The surface this nanobody covers is built mostly from helices, with hydrophobic side chains lying among polar and charged ones. It belongs to the target, a TetR family transcriptional regulator from Burkholderiaceae. Every structure here is computed, and every verdict on binding comes from a prediction rather than a measurement.

Target sequence: MKTYNPESAPEPEAWLELDEQERIVLVEAWHRAAHIKLPNVTAHAAFHTIVENQIALNLEPVVRAMHRLTTAGLTRHDAIHAIASVVAEHVFDVLNTGKRDDTDASQARYLAAVERLTAATWRESGD

Starting nanobody: EVQLQASGGGLVQPGGSLRLSCAASGITSDGLISSWYRQAPGKQREVVATIIYKIFTNYQDSVEGRFTISRDMAKNTVYLQMNSLKPEDTAVYFCNARETQPFFASYWGQGTQVTVSS

Predicted starting complex, target first:
Amino acid sequence: MKTYNPESAPEPEAWLELDEQERIVLVEAWHRAAHIKLPNVTAHAAFHTIVENQIALNLEPVVRAMHRLTTAGLTRHDAIHAIASVVAEHVFDVLNTGKRDDTDASQARYLAAVERLTAATWRESGD
Amino acid sequence: EVQLQASGGGLVQPGGSLRLSCAASGITSDGLISSWYRQAPGKQREVVATIIYKIFTNYQDSVEGRFTISRDMAKNTVYLQMNSLKPEDTAVYFCNARETQPFFASYWGQGTQVTVSS
């Protein structure tokens, strides 16, 4: 079993070869071992994993946001959490519409929210 | 071509149970966010239950404790176990699947009717 540390980017090919459940288990185990206090560590691990998957797939707005956030002084782990908050907000936003959504428009809203994310906006949100 | 096929609706008495199934084809289930929605006559469609993977679940307040969403990753199928059914649960139920990679693409199944007769 490979170890996971959010401060070291996993090799993209090796990461993507894991089953998604294996990825979430690695992320959750790290958060529990680090004793990070979270309201729901399992939900957090799921959204954290989504961000790592998007990085490994080289989704450009996410890669740009990672660079922007870490250059502004966030750790890699904190940068992932900032993007994960955008993922979570987007997911719950689209679930609450109750309408069939336009997939392209929904994707564009997500990517635009990622592009607007800065270290300043993250710090102001209070997480 | 991605297709979701919902089934398992029917007519039941109050207090009865039904199990809805949503089988996916043309898409891997890996990384999917899956939900059940319902739409009663004259009402807007509303989310009932959501599952991310096999373990994170979220429910509408009115169904919590009565409904259980679950996933069989090997069968690429999401279930909604509905217990203690009430007349207010009468609606057309729809399944939705949303990719988490790369762009949150969304897919809908055809509806299945659930009728709880008083």

Numbering runs sequentially along each chain, not by an antibody scheme. Each step makes replacements in the parent sequence, the best design so far.

Engineered into the starting nanobody, G31K is predicted to loosen binding. G31, in CDR1, only grazes the target's E20. Lysine might seem a natural partner for that glutamate, but the variant cannot be placed on the target with confidence. The loop may need glycine's flexibility or small size. The replacement is dropped.

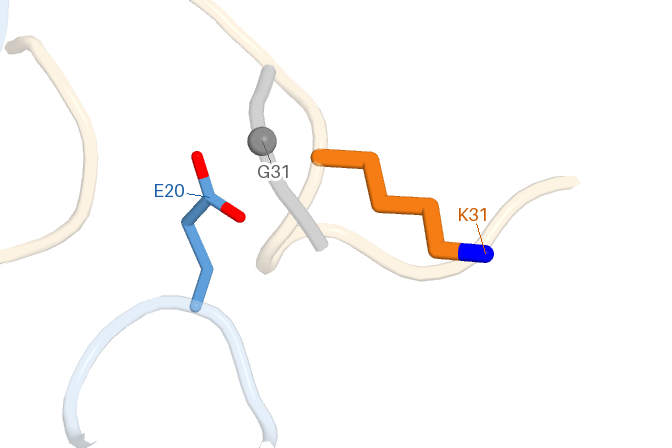
G31K beside the target's E20, with the old side chain in gray, the new one in orange and target residues in blue. Throughout, dashed lines are the polar contacts of just the one model drawn; the text counts only contacts that most of the models share.

The expected effect of R98A/F104I on affinity is detrimental. Both positions are in CDR3: R98 lies against the target's V94 and hydrogen-bonds to its S106, while F104 rests on the target's V87, H90 and Y110. No reliable pose emerges for the variant. Shrinking these side chains plausibly removes useful packing, but the blame cannot be divided. Neither is kept.

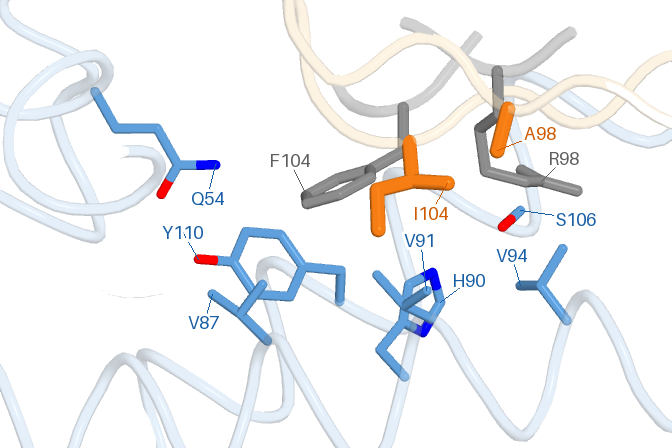
R98A/F104I, with target residues including V87, H90, V94, S106 and Y110.

Introduced into this binder, I55D/N58I is a large improvement for predicted binding. In CDR2, I55 lies against the target's T42, which aspartate only brushes. N58 has no steady partner, whereas isoleucine meets the target's F92, a reasonable hydrophobic pairing. Elsewhere, the binder's Y53 trades the target's E20 for T42, its M73 reaches the target's Q21, and its I52 leaves the target's F47. Either replacement, or this wider resettling, could account for the gain. The double variant becomes the parent sequence.

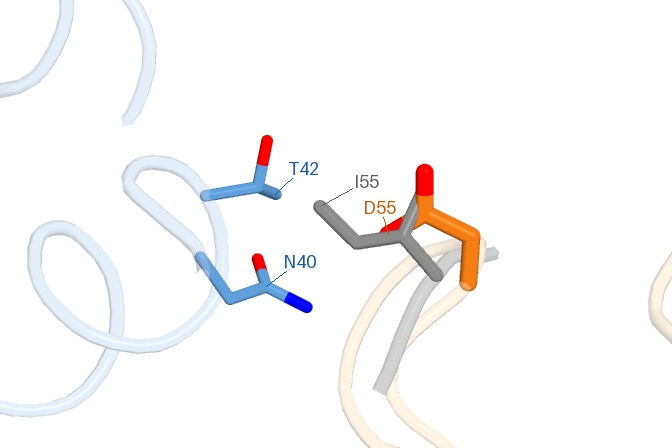
I55D near the target's N40 and T42, with the old binder laid onto the new pose.

Made in the new parent sequence, I58Y weakens modelled binding. Isoleucine's contact with the target's F92 disappears, and tyrosine merely skims the target's N96. The longer, more polar ring apparently cannot sit where the compact side chain does, so I58 stays.

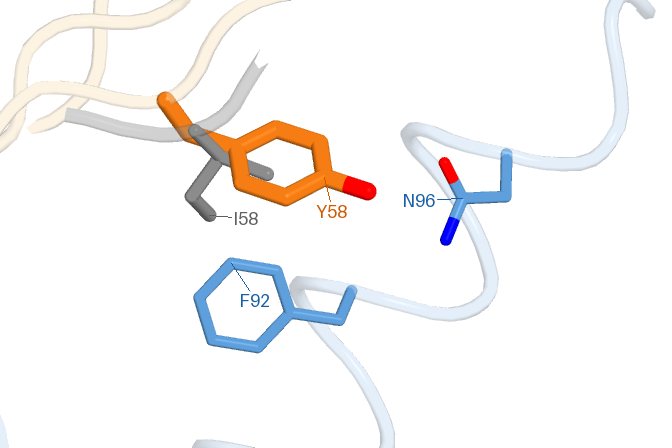
I58Y with the target's F92 and N96.

For Y53Q/F56K, the predicted effect on affinity is strongly detrimental. In CDR2, Y53 covers the target's I24 and T42, and F56 lies on its A43. Glutamine makes only glancing contacts, while lysine shifts to the target's N40. The binder's M73 and F104 also let go of the target's Q21 and V87, respectively, although new contacts form elsewhere. Losing both flat aromatic surfaces is a likely cause, and the pair is discarded.

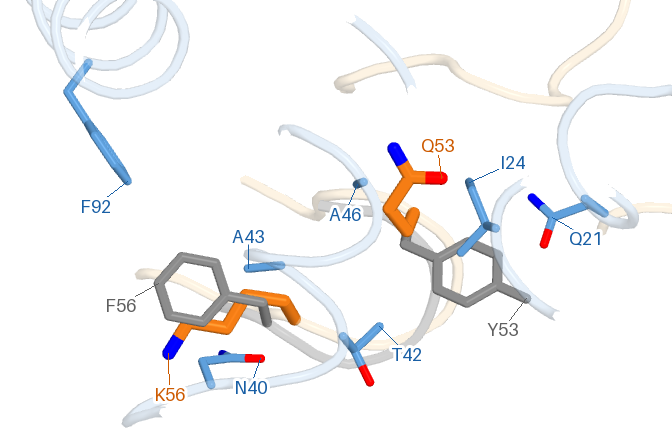
Y53Q/F56K, with target residues including I24, N40, T42 and A43.

L32I is expected to be a neutral change for binding. This CDR1 leucine lightly touches the target's E20, I24 and I50, and isoleucine sits more firmly against E20 and I24. The side chains match in size and hydrophobicity, which may be why the closer contact matters little. The parent sequence keeps leucine.

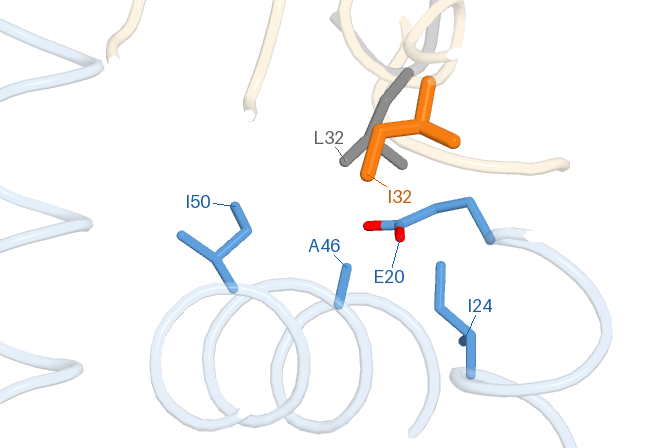
L32I among the target's E20, I24, A46 and I50.

Engineered into the parent sequence, L32F/R98S greatly loosens predicted binding. Phenylalanine rests on the target's E20 and I24, much as isoleucine does. R98 here lies against the target's V94 and forms a salt bridge with its D101, while serine holds on to nothing. That loss is a tempting explanation, but the bulkier ring at 32 could also contribute. Both replacements are set aside.

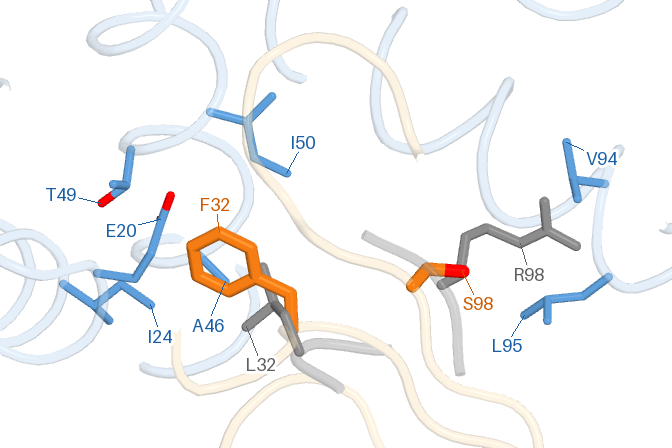
L32F/R98S, with target residues including E20, I24, I50 and V94.

The computed effect of F104Y on affinity is detrimental. F104 nestles among the target's V87, H90, V91 and Y110. Tyrosine hydrogen-bonds to H90, keeps Y110 and meets the target's S106, but loses both valines. The binder's F103 also leaves the target's L59. The hydroxyl seems to draw the ring away from hydrophobic packing worth more than the new bond. F104 stays.

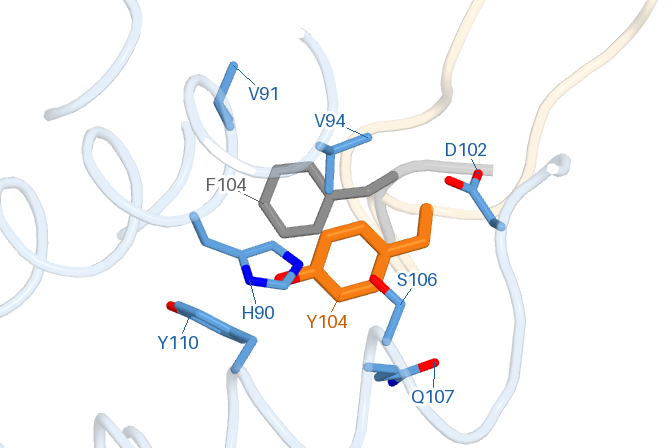
F104Y, with target residues including H90, V91, S106 and Y110.

Introduced together, S35R/F56N is a major setback for predicted binding. S35, in CDR1, just reaches the target's L95, and F56 lies on its A43. The variant's pose is too uncertain to read. A long, charged arginine could crowd the leucine, and asparagine offers little hydrophobic surface, but these explanations cannot be separated. The parent sequence is unchanged.

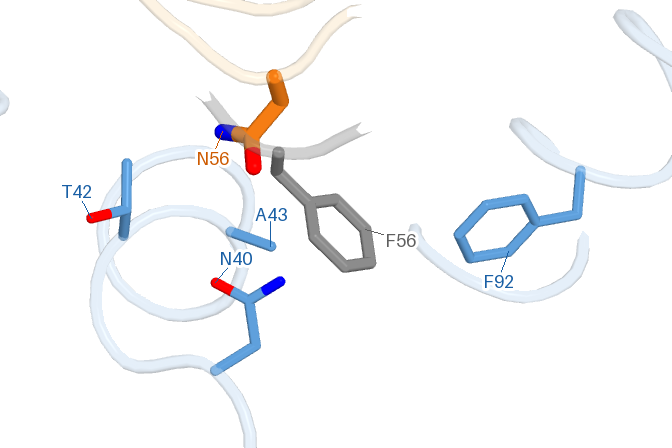
F56N near the target's N40, T42, A43 and F92.

On its own, F56R is predicted to loosen binding. Arginine keeps phenylalanine's contact with the target's A43 and adds its N40, so the contacts alone do not explain the loss. A rigid, uncharged ring may simply suit this spot better than a flexible, charged chain. F56 remains.

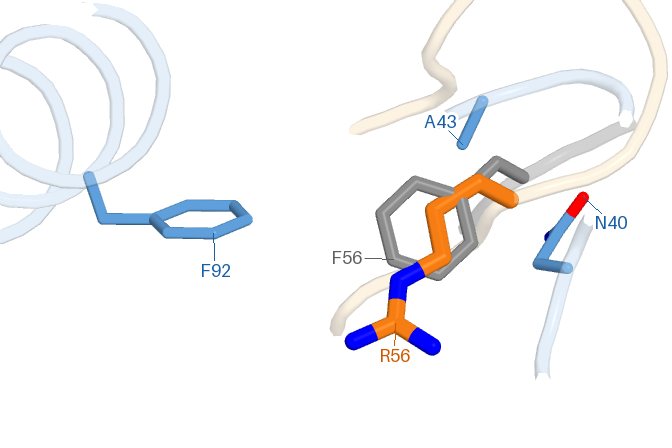
F56R with the target's N40, A43 and F92.

The expected effect of R98L on affinity is beneficial. Leucine gives up arginine's salt bridge with the target's D101, but keeps its V94 and adds its V91. The binder's I52 also regains the target's F47, though its V47 and F103 lose contacts. Covering the valines seems worth more than pairing charges, a reading consistent with the poor showing of variants carrying the smaller alanine or serine. R98L joins the parent sequence.

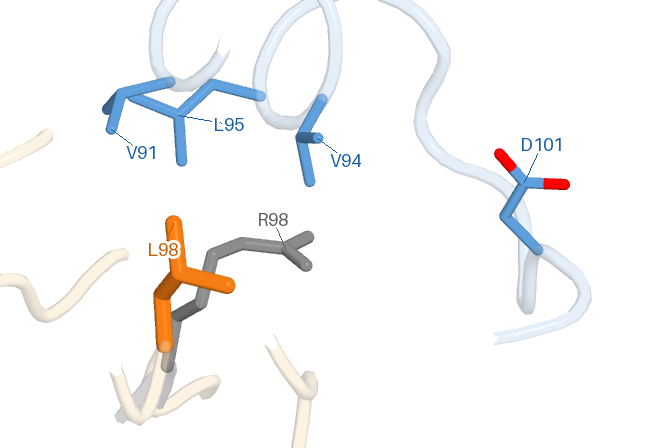
R98L with the target's V91, V94, L95 and D101.

Introduced into this binder, F56D/S106Q is a setback for modelled binding. Aspartate keeps the ring's contacts with the target's N40 and A43 and adds a hydrogen bond to N40. In CDR3, the binder's S106 only grazes the target's V94, whereas glutamine lies against it and hydrogen-bonds to the backbone of the target's K99. The new bonds do not rescue the pair, perhaps because the aromatic ring is gone, and neither replacement is kept.

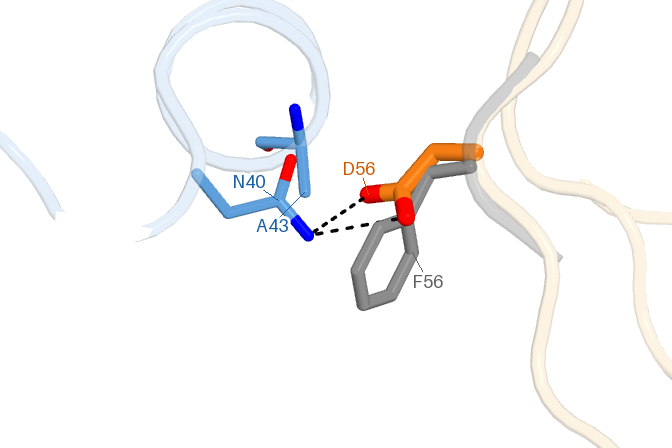
F56D beside the target's N40 and A43.

Engineered into the parent sequence, F103R is predicted to preserve binding. Both side chains at this CDR3 position lie along the target's Q107, and arginine adds a salt bridge with its D104. Meanwhile, the binder's Q101 loses its hydrogen bond to the target's N53 and its contact with the target's L57. Gain and loss may cancel, and F103 is retained.

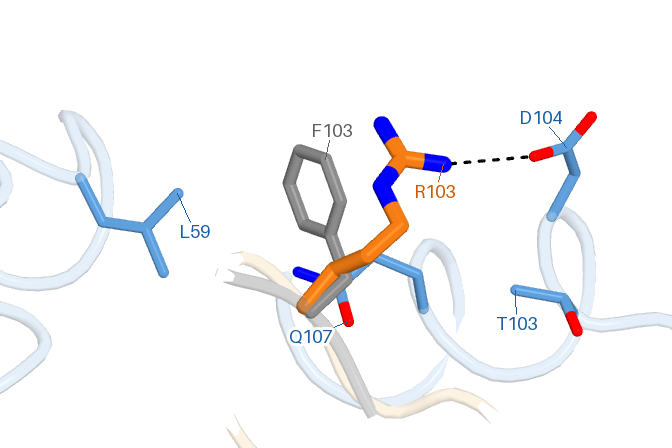
F103R with the target's L59, T103, D104 and Q107.

No effect on affinity is expected from S106Q alone. Glutamine again improves on serine's faint contact with the target's V94 and bonds to its K99 backbone, possibly just repaying the cost of fixing a flexible polar chain in place. This points to F56D as the likely liability in the earlier pair. Serine stays.

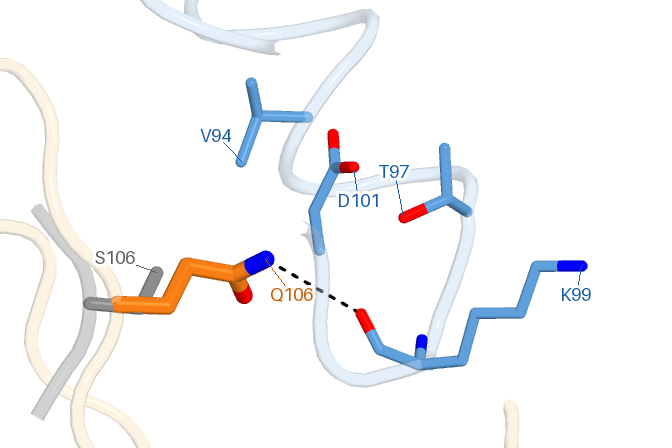
S106Q with the target's V94, T97, K99 and D101.

Introduced now alongside L98, L32I is a neutral change for predicted binding. Leucine here rests on the target's E20, I24 and I50, and isoleucine keeps the hydrophobic partners while releasing E20. Either isomer appears adequate, and leucine remains.

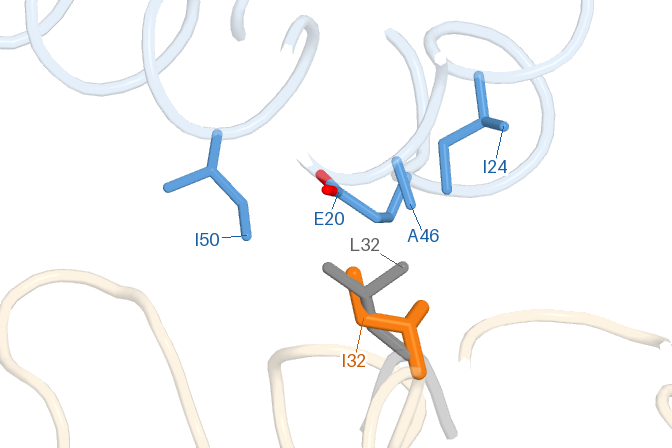
L32I with the target's E20, I24, A46 and I50.

Made in the parent sequence, A105T leaves computed binding about where it is. Alanine and threonine at this CDR3 position both merely brush the target's T103, so the added bulk and hydroxyl seem to find nothing to do. The replacement is not adopted.

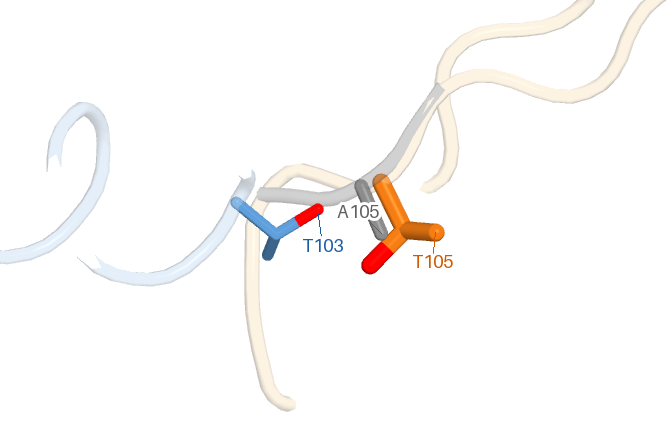
A105T beside the target's T103.

The best design overall carries I55D/N58I/R98L. It is predicted to bind far better than the starting nanobody, with a confidently modelled interface.

Final nanobody: EVQLQASGGGLVQPGGSLRLSCAASGITSDGLISSWYRQAPGKQREVVATIIYKDFTIYQDSVEGRFTISRDMAKNTVYLQMNSLKPEDTAVYFCNALETQPFFASYWGQGTQVTVSS

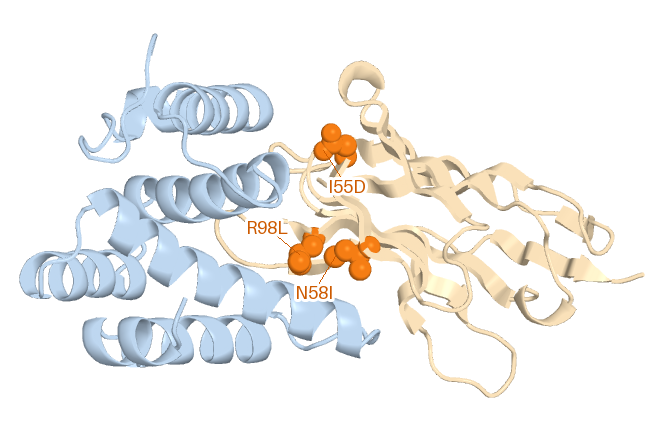
The whole final complex, with the target in pale blue, the binder in pale orange and the side chains that differ from the start as orange spheres.

The predictions favor a binder that covers this target's hydrophobic helix faces with well-fitted nonpolar side chains. The binder's L98, I33 and T50 share the target's V91, V94 and L95, while its F104 rests on the target's V87, H90 and Y110. Leucine or isoleucine at binder position 32 covers the target's I24 and I50. In CDR2, aromatic rings are favored at 56, against the target's N40 and A43, and less certainly at 53, against its I24 and T42. D55 and I58 are best kept together, although neither makes a firm contact in the final model.

Polar support comes from the binder's Q101, bonded to the target's R23 and N53, and its framework Y37, bonded to the backbone of the target's L95. Binder positions 103, 105 and 106 tolerate the polar replacements tried. The predictions argue against lysine at 31, tyrosine at 58 or 104, polar or charged residues at 56 and, more tentatively, small residues at 98. On this surface, a new hydrogen bond or salt bridge is not expected to pay for lost hydrophobic packing.